Antibody side-chain replacements against a Flaviflexus lipoprotein

The target was a lipoprotein from Flaviflexus: MKRLIWLLAVGSLAACSSSETGGDAEACAQADEVVSQVREYRGIGMLTDEQANTATQWEFTLAEASVLATDHDLATTIRDLADASGNVAQHFDNEAAYATFEEIAGTLDSQCD

The starting antibody Fv, with its heavy chain (HC) and light chain (LC) each numbered sequentially, was: VH: QVQLVQSGAEVKKPGSSVKVSCKASGGSISLPGASWVRQAPGQGLEWMGWILPRLGKTNYAQKFQGRVIITADESSNTAYMELNSLKSEDTAVYYCAKGGPPPGRDRPLLFFGIFAIWGQGTMVTVSS VL: DIVLTQTPLSLPVSLGDQASISCRSSQSFEGLSFSNRLHWYLQKPGQSPKLLIYKVSNRFSGVPDRFSGSGSGTDFTLKISRVEAEDLGVYFCSQMEYYYEVTFGAGTKLELK

In silico complex, binder last:
């Protein structure tokens, strides 16, 4: 049973020209940006200090993006992606961590079309 | 080291309101945000709600919806919980709590729902 | 809504005993993307709660290795291999549900016989 939680008192602003799916679009955009960066960094092998600092923020960025999503399946996928990205950042050479991330990223791709 | 320091104990009459403060030091109240949890004497822990100031969002437990207001003031690095229409059943210790500081190389993210840092608690007594 | 059922509610021990505390969730969060959001806290007399275990099995910083967490689906366990005096207090499990609401179990009091 869904609890009524008024997280977004600004529904009228989101509805200026669109529906509450505006939050889903922003969540997808932020999540896609992180996914692209994870894939890019995985291909490099040796990160600069700046890149390493950026990688430590992937989980936080995705965790915040998940709260923007109003579709429950999308929000759940992004939360799991956040966990997976944090694991990749901390275990950067771990093939299993990356495989888990990619599986969830594939689900995200289908949800954000 | 992040610390949360809460305002002092309060005694209130039924029907009144209370506002408890929670000041963060050594880190931001906004990162990743804060929750409020209460504990009636001899009872368990009861989550009241959270605030994510960076996103401008709040979430309240159904039991408290309409009576609780959670806010944050980033300039003073302080979160607040206001509970209205107090009843004797609201007598409890009120805690603020938050996740860990932003992640680093050896520090995993402890985001909302994982309470790594707790205030000392504020006793609120509601007596008729 | 999630209900977390802890057993036992009171657990008398002698120092040096192994202790085991159960938490059962009314809702399963299994799957590749739902490894778990169950957490454990200890509240010692007169103190605020303290985080012990997060995401089922990860010990928080400074938590001795005599504490371990395990479980999946709806059934979770906290174990203490050798109880010390500083371990006495009330143990709470906690879980965040699908819509970002947090639930606590009723608590298990670990106390001397």
């Amino acid at each position: 049973m869904k609890r009524l939680i008024w997280l977004l008192a600004v529904g009228s602003l989101a509805a200026c020209s669109s529906s509450e799916t505006g939050g889903d679009a922003e969540a997808c955009a932020q999540a896609d940006e992180v996914v692209s960066q994870v894939r890019e960094y995985r291909g490099i092998g040796m990160l600069t200090d700046e890149q390493a600092n950026t990688a430590t923020q992937w989980e936080f960025t995705l965790a915040e993006a998940s709260v923007l999503a109003t579709d429950h399946d999308l929000a759940t996928t992004i939360r799991d992606l956040a966990d997976a990205s944090g694991n990749v950042a901390q275990h950067f050479d771990n093939e299993a961590a990356y495989a888990t991330f990619e599986e969830i990223a594939g689900t995200l791709d289908s949800q954000c079309d | 080291q992040v610390q949360l320091v809460q305002s002092g104990a309060e005694v209130k009459k039924p029907g009144s309101s209370v506002k408890v403060s929670c000041k963060a030091s050594g880190g931001s109240i906004s990162l990743p945000g804060a929750s409020w949890v209460r504990q009636a004497p001899g009872q368990g822990l009861e989550w009241m709600g959270w605030i994510l100031p960076r996103l401008g969002k709040t979430n309240y437990a159904q039991k408290f919806q309409g009576r609780v207001i959670i806010t944050a003031d980033e300039s003073s690095n302080t979160a607040y919980m206001e509970l209205n229409s107090l009843k004797s059943e609201d007598t409890a210790v009120y805690y603020c709590a938050k996740g860990g500081p932003p992640p680093g190389r050896d520090r995993p993210l402890l985001f909302f729902g994982i309470f790594a840092i707790w205030g000392q608690g504020t006793m609120v007594t509601v007596s008729s | 809504d999630i209900v977390l059922t802890q057993t036992p509610l009171s657990l008398p021990v002698s120092l040096g005993d192994q202790a085991s505390i159960s938490c059962r969730s009314s809702q399963s969060f299994e799957g590749l993307s739902f490894s778990n959001r169950l957490h454990w806290y200890l509240q010692k007399p007169g103190q605020s709660p303290k985080l012990l275990i997060y995401k089922v099995s990860n010990r928080f910083s400074g938590v001795p290795d005599r504490f371990s967490g395990s479980g999946s689906g709806t059934d979770f366990t906290l174990k203490i291999s050798r109880v010390e005096a500083e371990d006495l207090g009330v143990y709470f499990c906690s879980q965040m549900e699908y819509y970002y609401e947090v639930t606590f179990g009723a608590g298990t009091k670990l106390e001397l016989k």

All structures and effects on binding described here were computed rather than measured, and reflect how a structure prediction model judged the interface.

1. The first design carried LC Gly31→Asp in CDR-L1 and ranked level with the starting antibody, which remained the reference. Glycine had made no steady target contact, while aspartate sat near the like charge of target Asp80. LC Lys55 lost a salt bridge to target Asp83, and HC Leu55 gained packing against target Leu68. These changes may have been minor or offset one another.

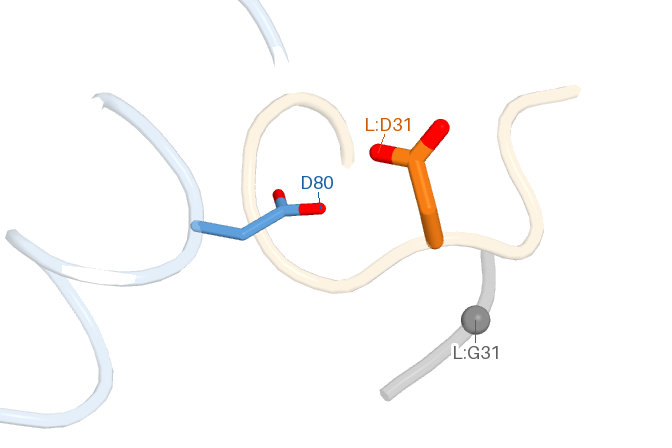
LC Gly31→Asp beside target Asp80, with the old residue in gray, the new one in orange and the target in blue. In every panel, a dashed line is a polar contact in that particular model; the description keeps to bonds found in a majority of the models.

2. HC Thr58→Val, in CDR-H2, left predicted affinity about the same and was not kept. The replacement exchanged a hydroxyl for a methyl group, but neither residue touched the target consistently, which probably explained the indifference.

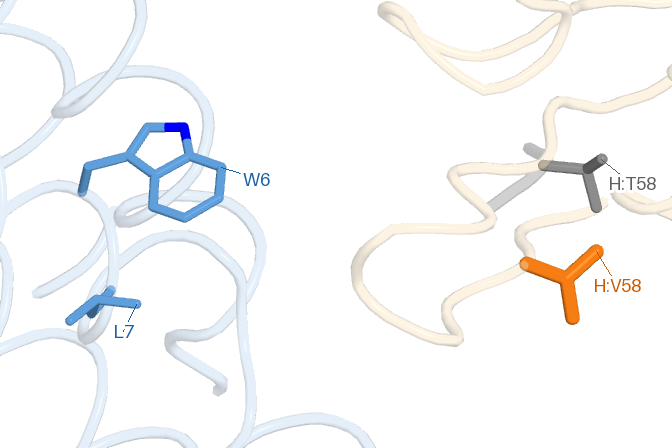
HC Thr58→Val, shown with target Trp6 and Leu7.

3. With LC Ser35→Thr in CDR-L1, the design ranked higher and became the reference. Neither serine nor threonine made steady contact with the target, but nearby LC Leu32 gained a backbone hydrogen bond to target Asp80, while HC Phe111 lost its packing against target Glu64. The benefit was presumably indirect: a branched threonine restricts the backbone and may have helped position the loop.

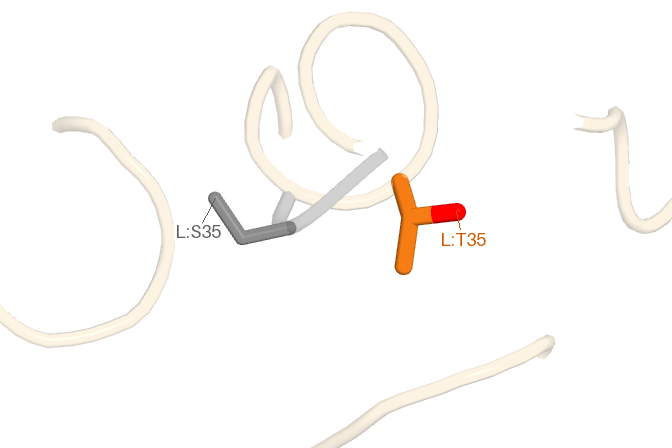
LC Ser35→Thr, with no target residue near enough to be drawn.

4. Predicted affinity was lower after HC Leu55→Tyr in CDR-H2, so leucine stayed. It had rested against target Glu64 and Val67, whereas tyrosine lay against Glu64 and Leu68. Neighboring HC Arg54 also came away from target Phe60. The larger ring may have fitted this stretch of helix less well than a compact aliphatic side chain.

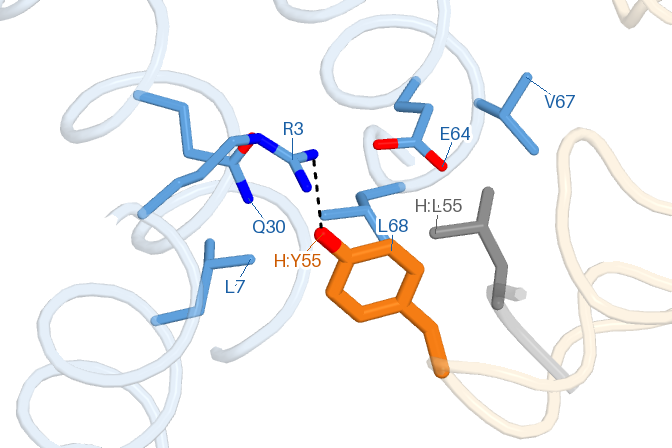
HC Leu55→Tyr among target residues including Glu64, Val67 and Leu68.

5. LC Tyr99→Asp, in CDR-L3, ranked lower than the reference and was dropped. Tyrosine had packed against target His72 and hydrogen-bonded to it, while aspartate only grazed target Arg79. The backbone hydrogen bond from LC Leu32 to target Asp80 also disappeared. This design alone could not separate those losses from the possible cost of adding negative charge near an acidic target.

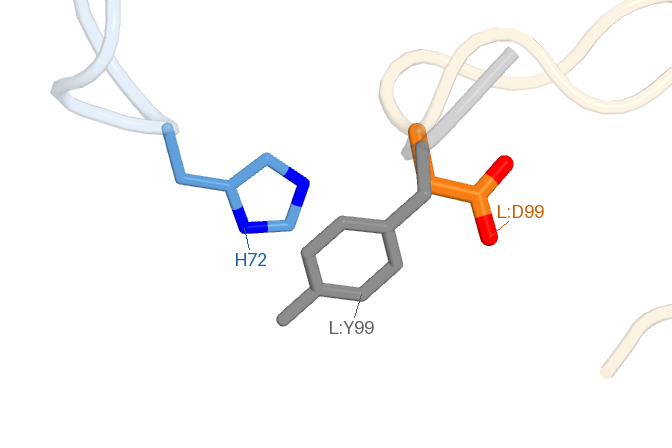
LC Tyr99→Asp, shown with target His72.

6. HC Leu55→Lys gave a lower predicted affinity, and the reference stood. Lysine hydrogen-bonded to target Gln30 and packed against Glu64 and Leu68, but gave up leucine's contact with Val67. HC Trp50 and Lys57 gained packing on target Val67 and Leu68, respectively, while HC Arg54 left target Phe60 and LC Leu32 lost its hydrogen bond to target Asp80. Both replacements at HC position 55 had moved off Val67, suggesting that leucine's fit there was worth more than a new polar contact.

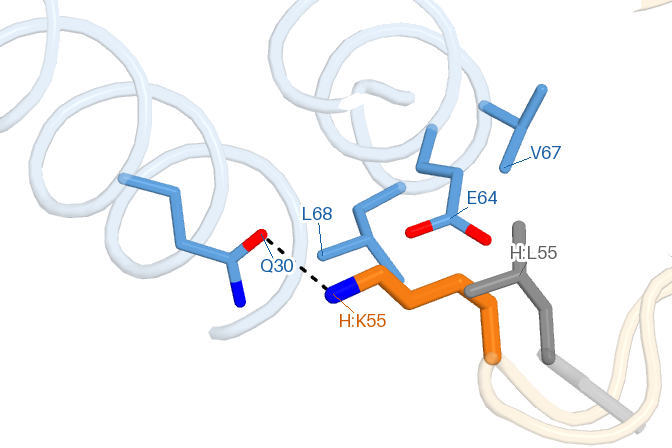
HC Leu55→Lys with target Gln30, Glu64, Val67 and Leu68.

7. In CDR-H3, HC Leu109→Lys ranked lower and was set aside. Leucine had lain across target Glu59 and Phe60; lysine formed a salt bridge with Glu59 but no longer covered the ring. HC Leu31 and Arg54 lost contact with Phe60 too, although HC Trp50 reached target Val67. The charge pair apparently did not repay the loss of nonpolar packing around the phenylalanine.

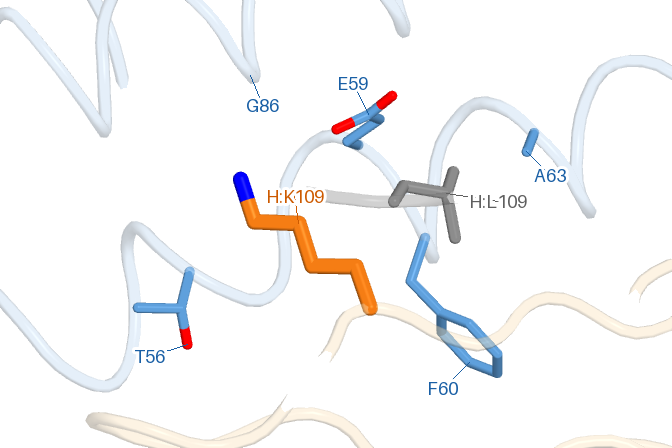
HC Leu109→Lys among target residues including Glu59, Phe60 and Ala63.

8. The design with HC Pro103→Tyr, also in CDR-H3, ranked about even with the reference, which kept its proline. A backbone hydrogen bond to target Gln57 gave way to a glancing contact, and HC Arg105 lost its salt bridge to target Asp49. Neither polar interaction seemed essential to predicted affinity.

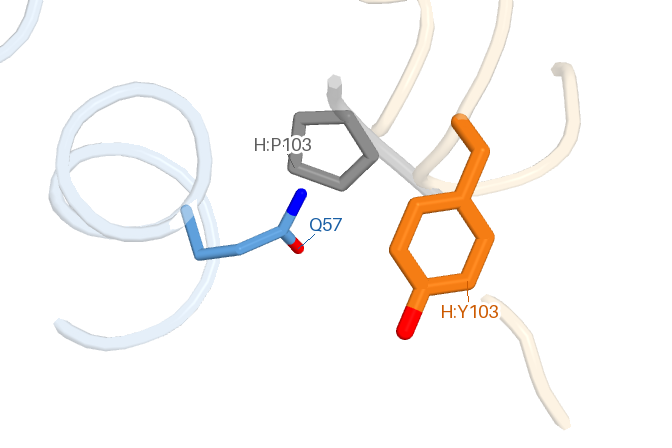
HC Pro103→Tyr, shown with target Gln57.

9. LC Gly31→Thr lowered predicted affinity and was not carried forward. In the reference, glycine only brushed target Asp80, while threonine both packed against it and hydrogen-bonded to it. The contacts therefore did not explain the result. Since aspartate had been tolerated here in the starting antibody, the trouble may have been threonine's branching rather than a strict need for glycine.

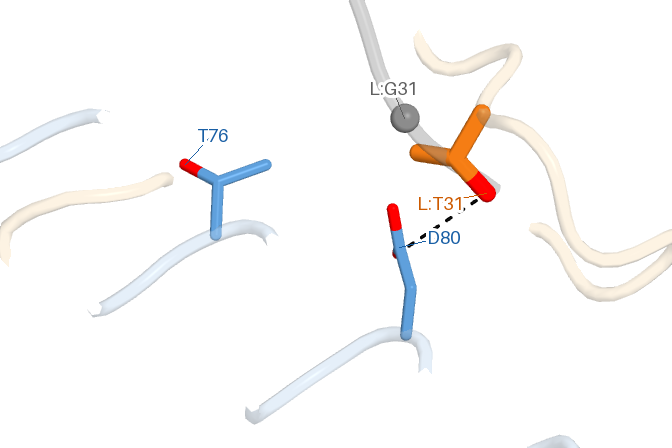
LC Gly31→Thr with target Thr76 and Asp80.

10. One position along, LC Leu32→Ala ranked lower, leaving the reference unchanged. Leucine had supplied both packing and a backbone hydrogen bond to target Asp80, which alanine scarcely reached. HC Arg54 also lost contact with target Phe60. Alanine has the same backbone groups, so the larger side chain may have helped hold the loop against the target.

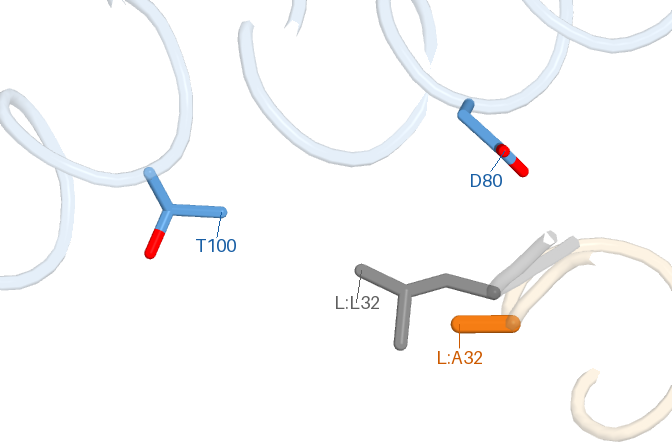
LC Leu32→Ala with target Asp80 and Thr100.

11. Predicted affinity was essentially unchanged by LC Tyr99→Pro, and tyrosine was retained. Proline gave up the contacts with target His72 and made no steady ones of its own. LC Tyr98 traded packing on target Thr76 for Ala75, and LC Tyr100 gained packing on target Ser66. HC Lys57 lost its packing on target Val67, and LC Arg37 its salt bridge to target Asp83. Tyrosine's hold on His72 thus looked dispensable, so aspartate's earlier penalty more likely came from its charge or its effects elsewhere.

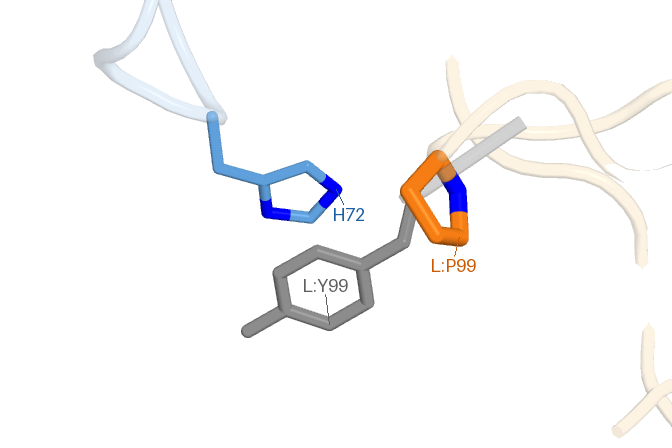
LC Tyr99→Pro, shown with target His72.

12. HC Pro108→Asp, in CDR-H3, ranked far lower and was discarded. Proline had only skimmed target Gln90, but aspartate put a negative charge near target Glu59. The antibody shifted on the target, HC Phe111 came off target Phe60, and LC Leu32 lost its hydrogen bond to target Asp80. Charge repulsion and the loss of proline's rigidity could both have contributed.

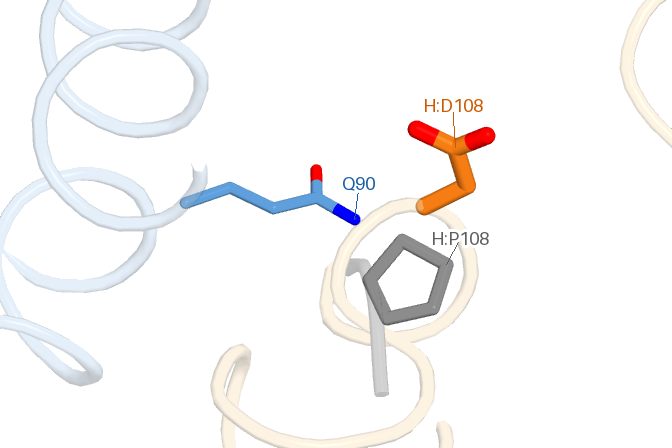
HC Pro108→Asp, shown with target Gln90.

13. With HC Arg105→Pro in the same loop, the ranking hardly moved, and arginine stayed. Its salt bridge to target Asp49 was replaced by faint contacts with target Asn53 and Thr56, and HC Arg54 left target Phe60. As in design 8, the salt bridge appeared expendable. The result also suggested that losing the Arg54 contact could not by itself explain the earlier drops.

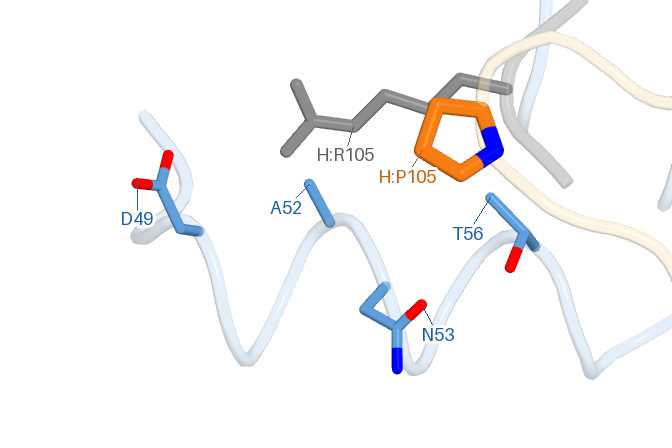
HC Arg105→Pro with target Asp49, Ala52, Asn53 and Thr56.

14. HC Leu52→Tyr, in CDR-H2, gave a higher predicted affinity, and this design became the reference. Leucine had touched target Val67; tyrosine instead packed against target Glu64 and hydrogen-bonded to it. HC Phe111 gained packing on Glu64 and Val67, and HC Pro102 on target Phe60. Meanwhile HC Leu31 and Arg54 left Phe60, and HC Arg105 lost its salt bridge to target Asp49. Tyrosine probably suited the glutamate by offering a ring for its carbon stem and a hydroxyl for its carboxylate, while other residues kept Val67 and Phe60 covered.

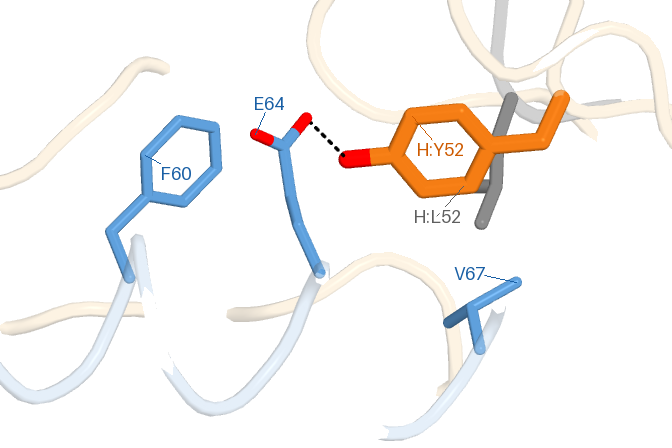
HC Leu52→Tyr with target Phe60, Glu64 and Val67.

The best design combined LC Ser35→Thr with HC Leu52→Tyr and ranked far higher than the start, although its interface was predicted with only moderate confidence. Its sequence was: VH: QVQLVQSGAEVKKPGSSVKVSCKASGGSISLPGASWVRQAPGQGLEWMGWIYPRLGKTNYAQKFQGRVIITADESSNTAYMELNSLKSEDTAVYYCAKGGPPPGRDRPLLFFGIFAIWGQGTMVTVSS VL: DIVLTQTPLSLPVSLGDQASISCRSSQSFEGLSFTNRLHWYLQKPGQSPKLLIYKVSNRFSGVPDRFSGSGSGTDFTLKISRVEAEDLGVYFCSQMEYYYEVTFGAGTKLELK

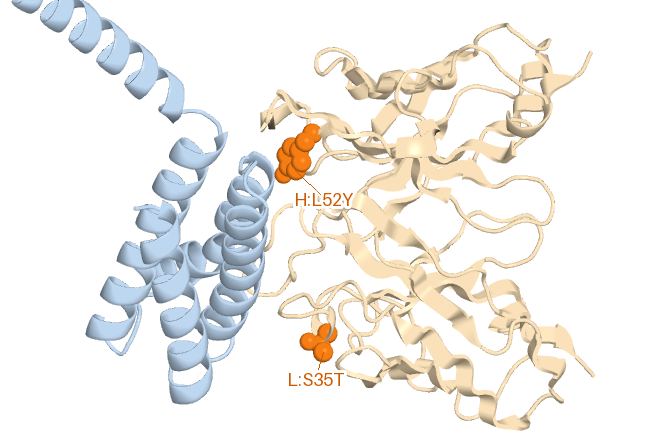
The final complex, with the target in pale blue, the antibody in pale orange and the side chains that differ from the start as orange spheres.

Overall, the predictions favored nonpolar cover for the target's helical face from Phe60 to Val67. HC Pro102, Pro103, Leu109 and Phe111 covered Phe60, while HC Trp50, Leu55, Phe111 and Phe112, with LC Tyr100, gathered around Val67. Leucine was preferred to the alternatives tried at HC positions 55 and 109. The target's acidic residues were met by polar or positive partners: Glu64 by HC Tyr52 and Arg54, Glu59 by LC Lys55, and Asp80 by LC Arg37, though the three charged partners were never varied. In CDR-L1, the predictions favored threonine at LC position 35 and a full leucine at LC position 32 against target Asp80.

They disfavored aspartate at HC position 108 most strongly, and also aspartate at LC position 99, threonine at LC position 31, and lysine in place of the packing leucines at HC positions 55 and 109. HC positions 103 and 105 tolerated the replacements tried. A new hydrogen bond or salt bridge did not by itself ensure higher predicted affinity, and both gains came with the target's hydrophobic patch still covered.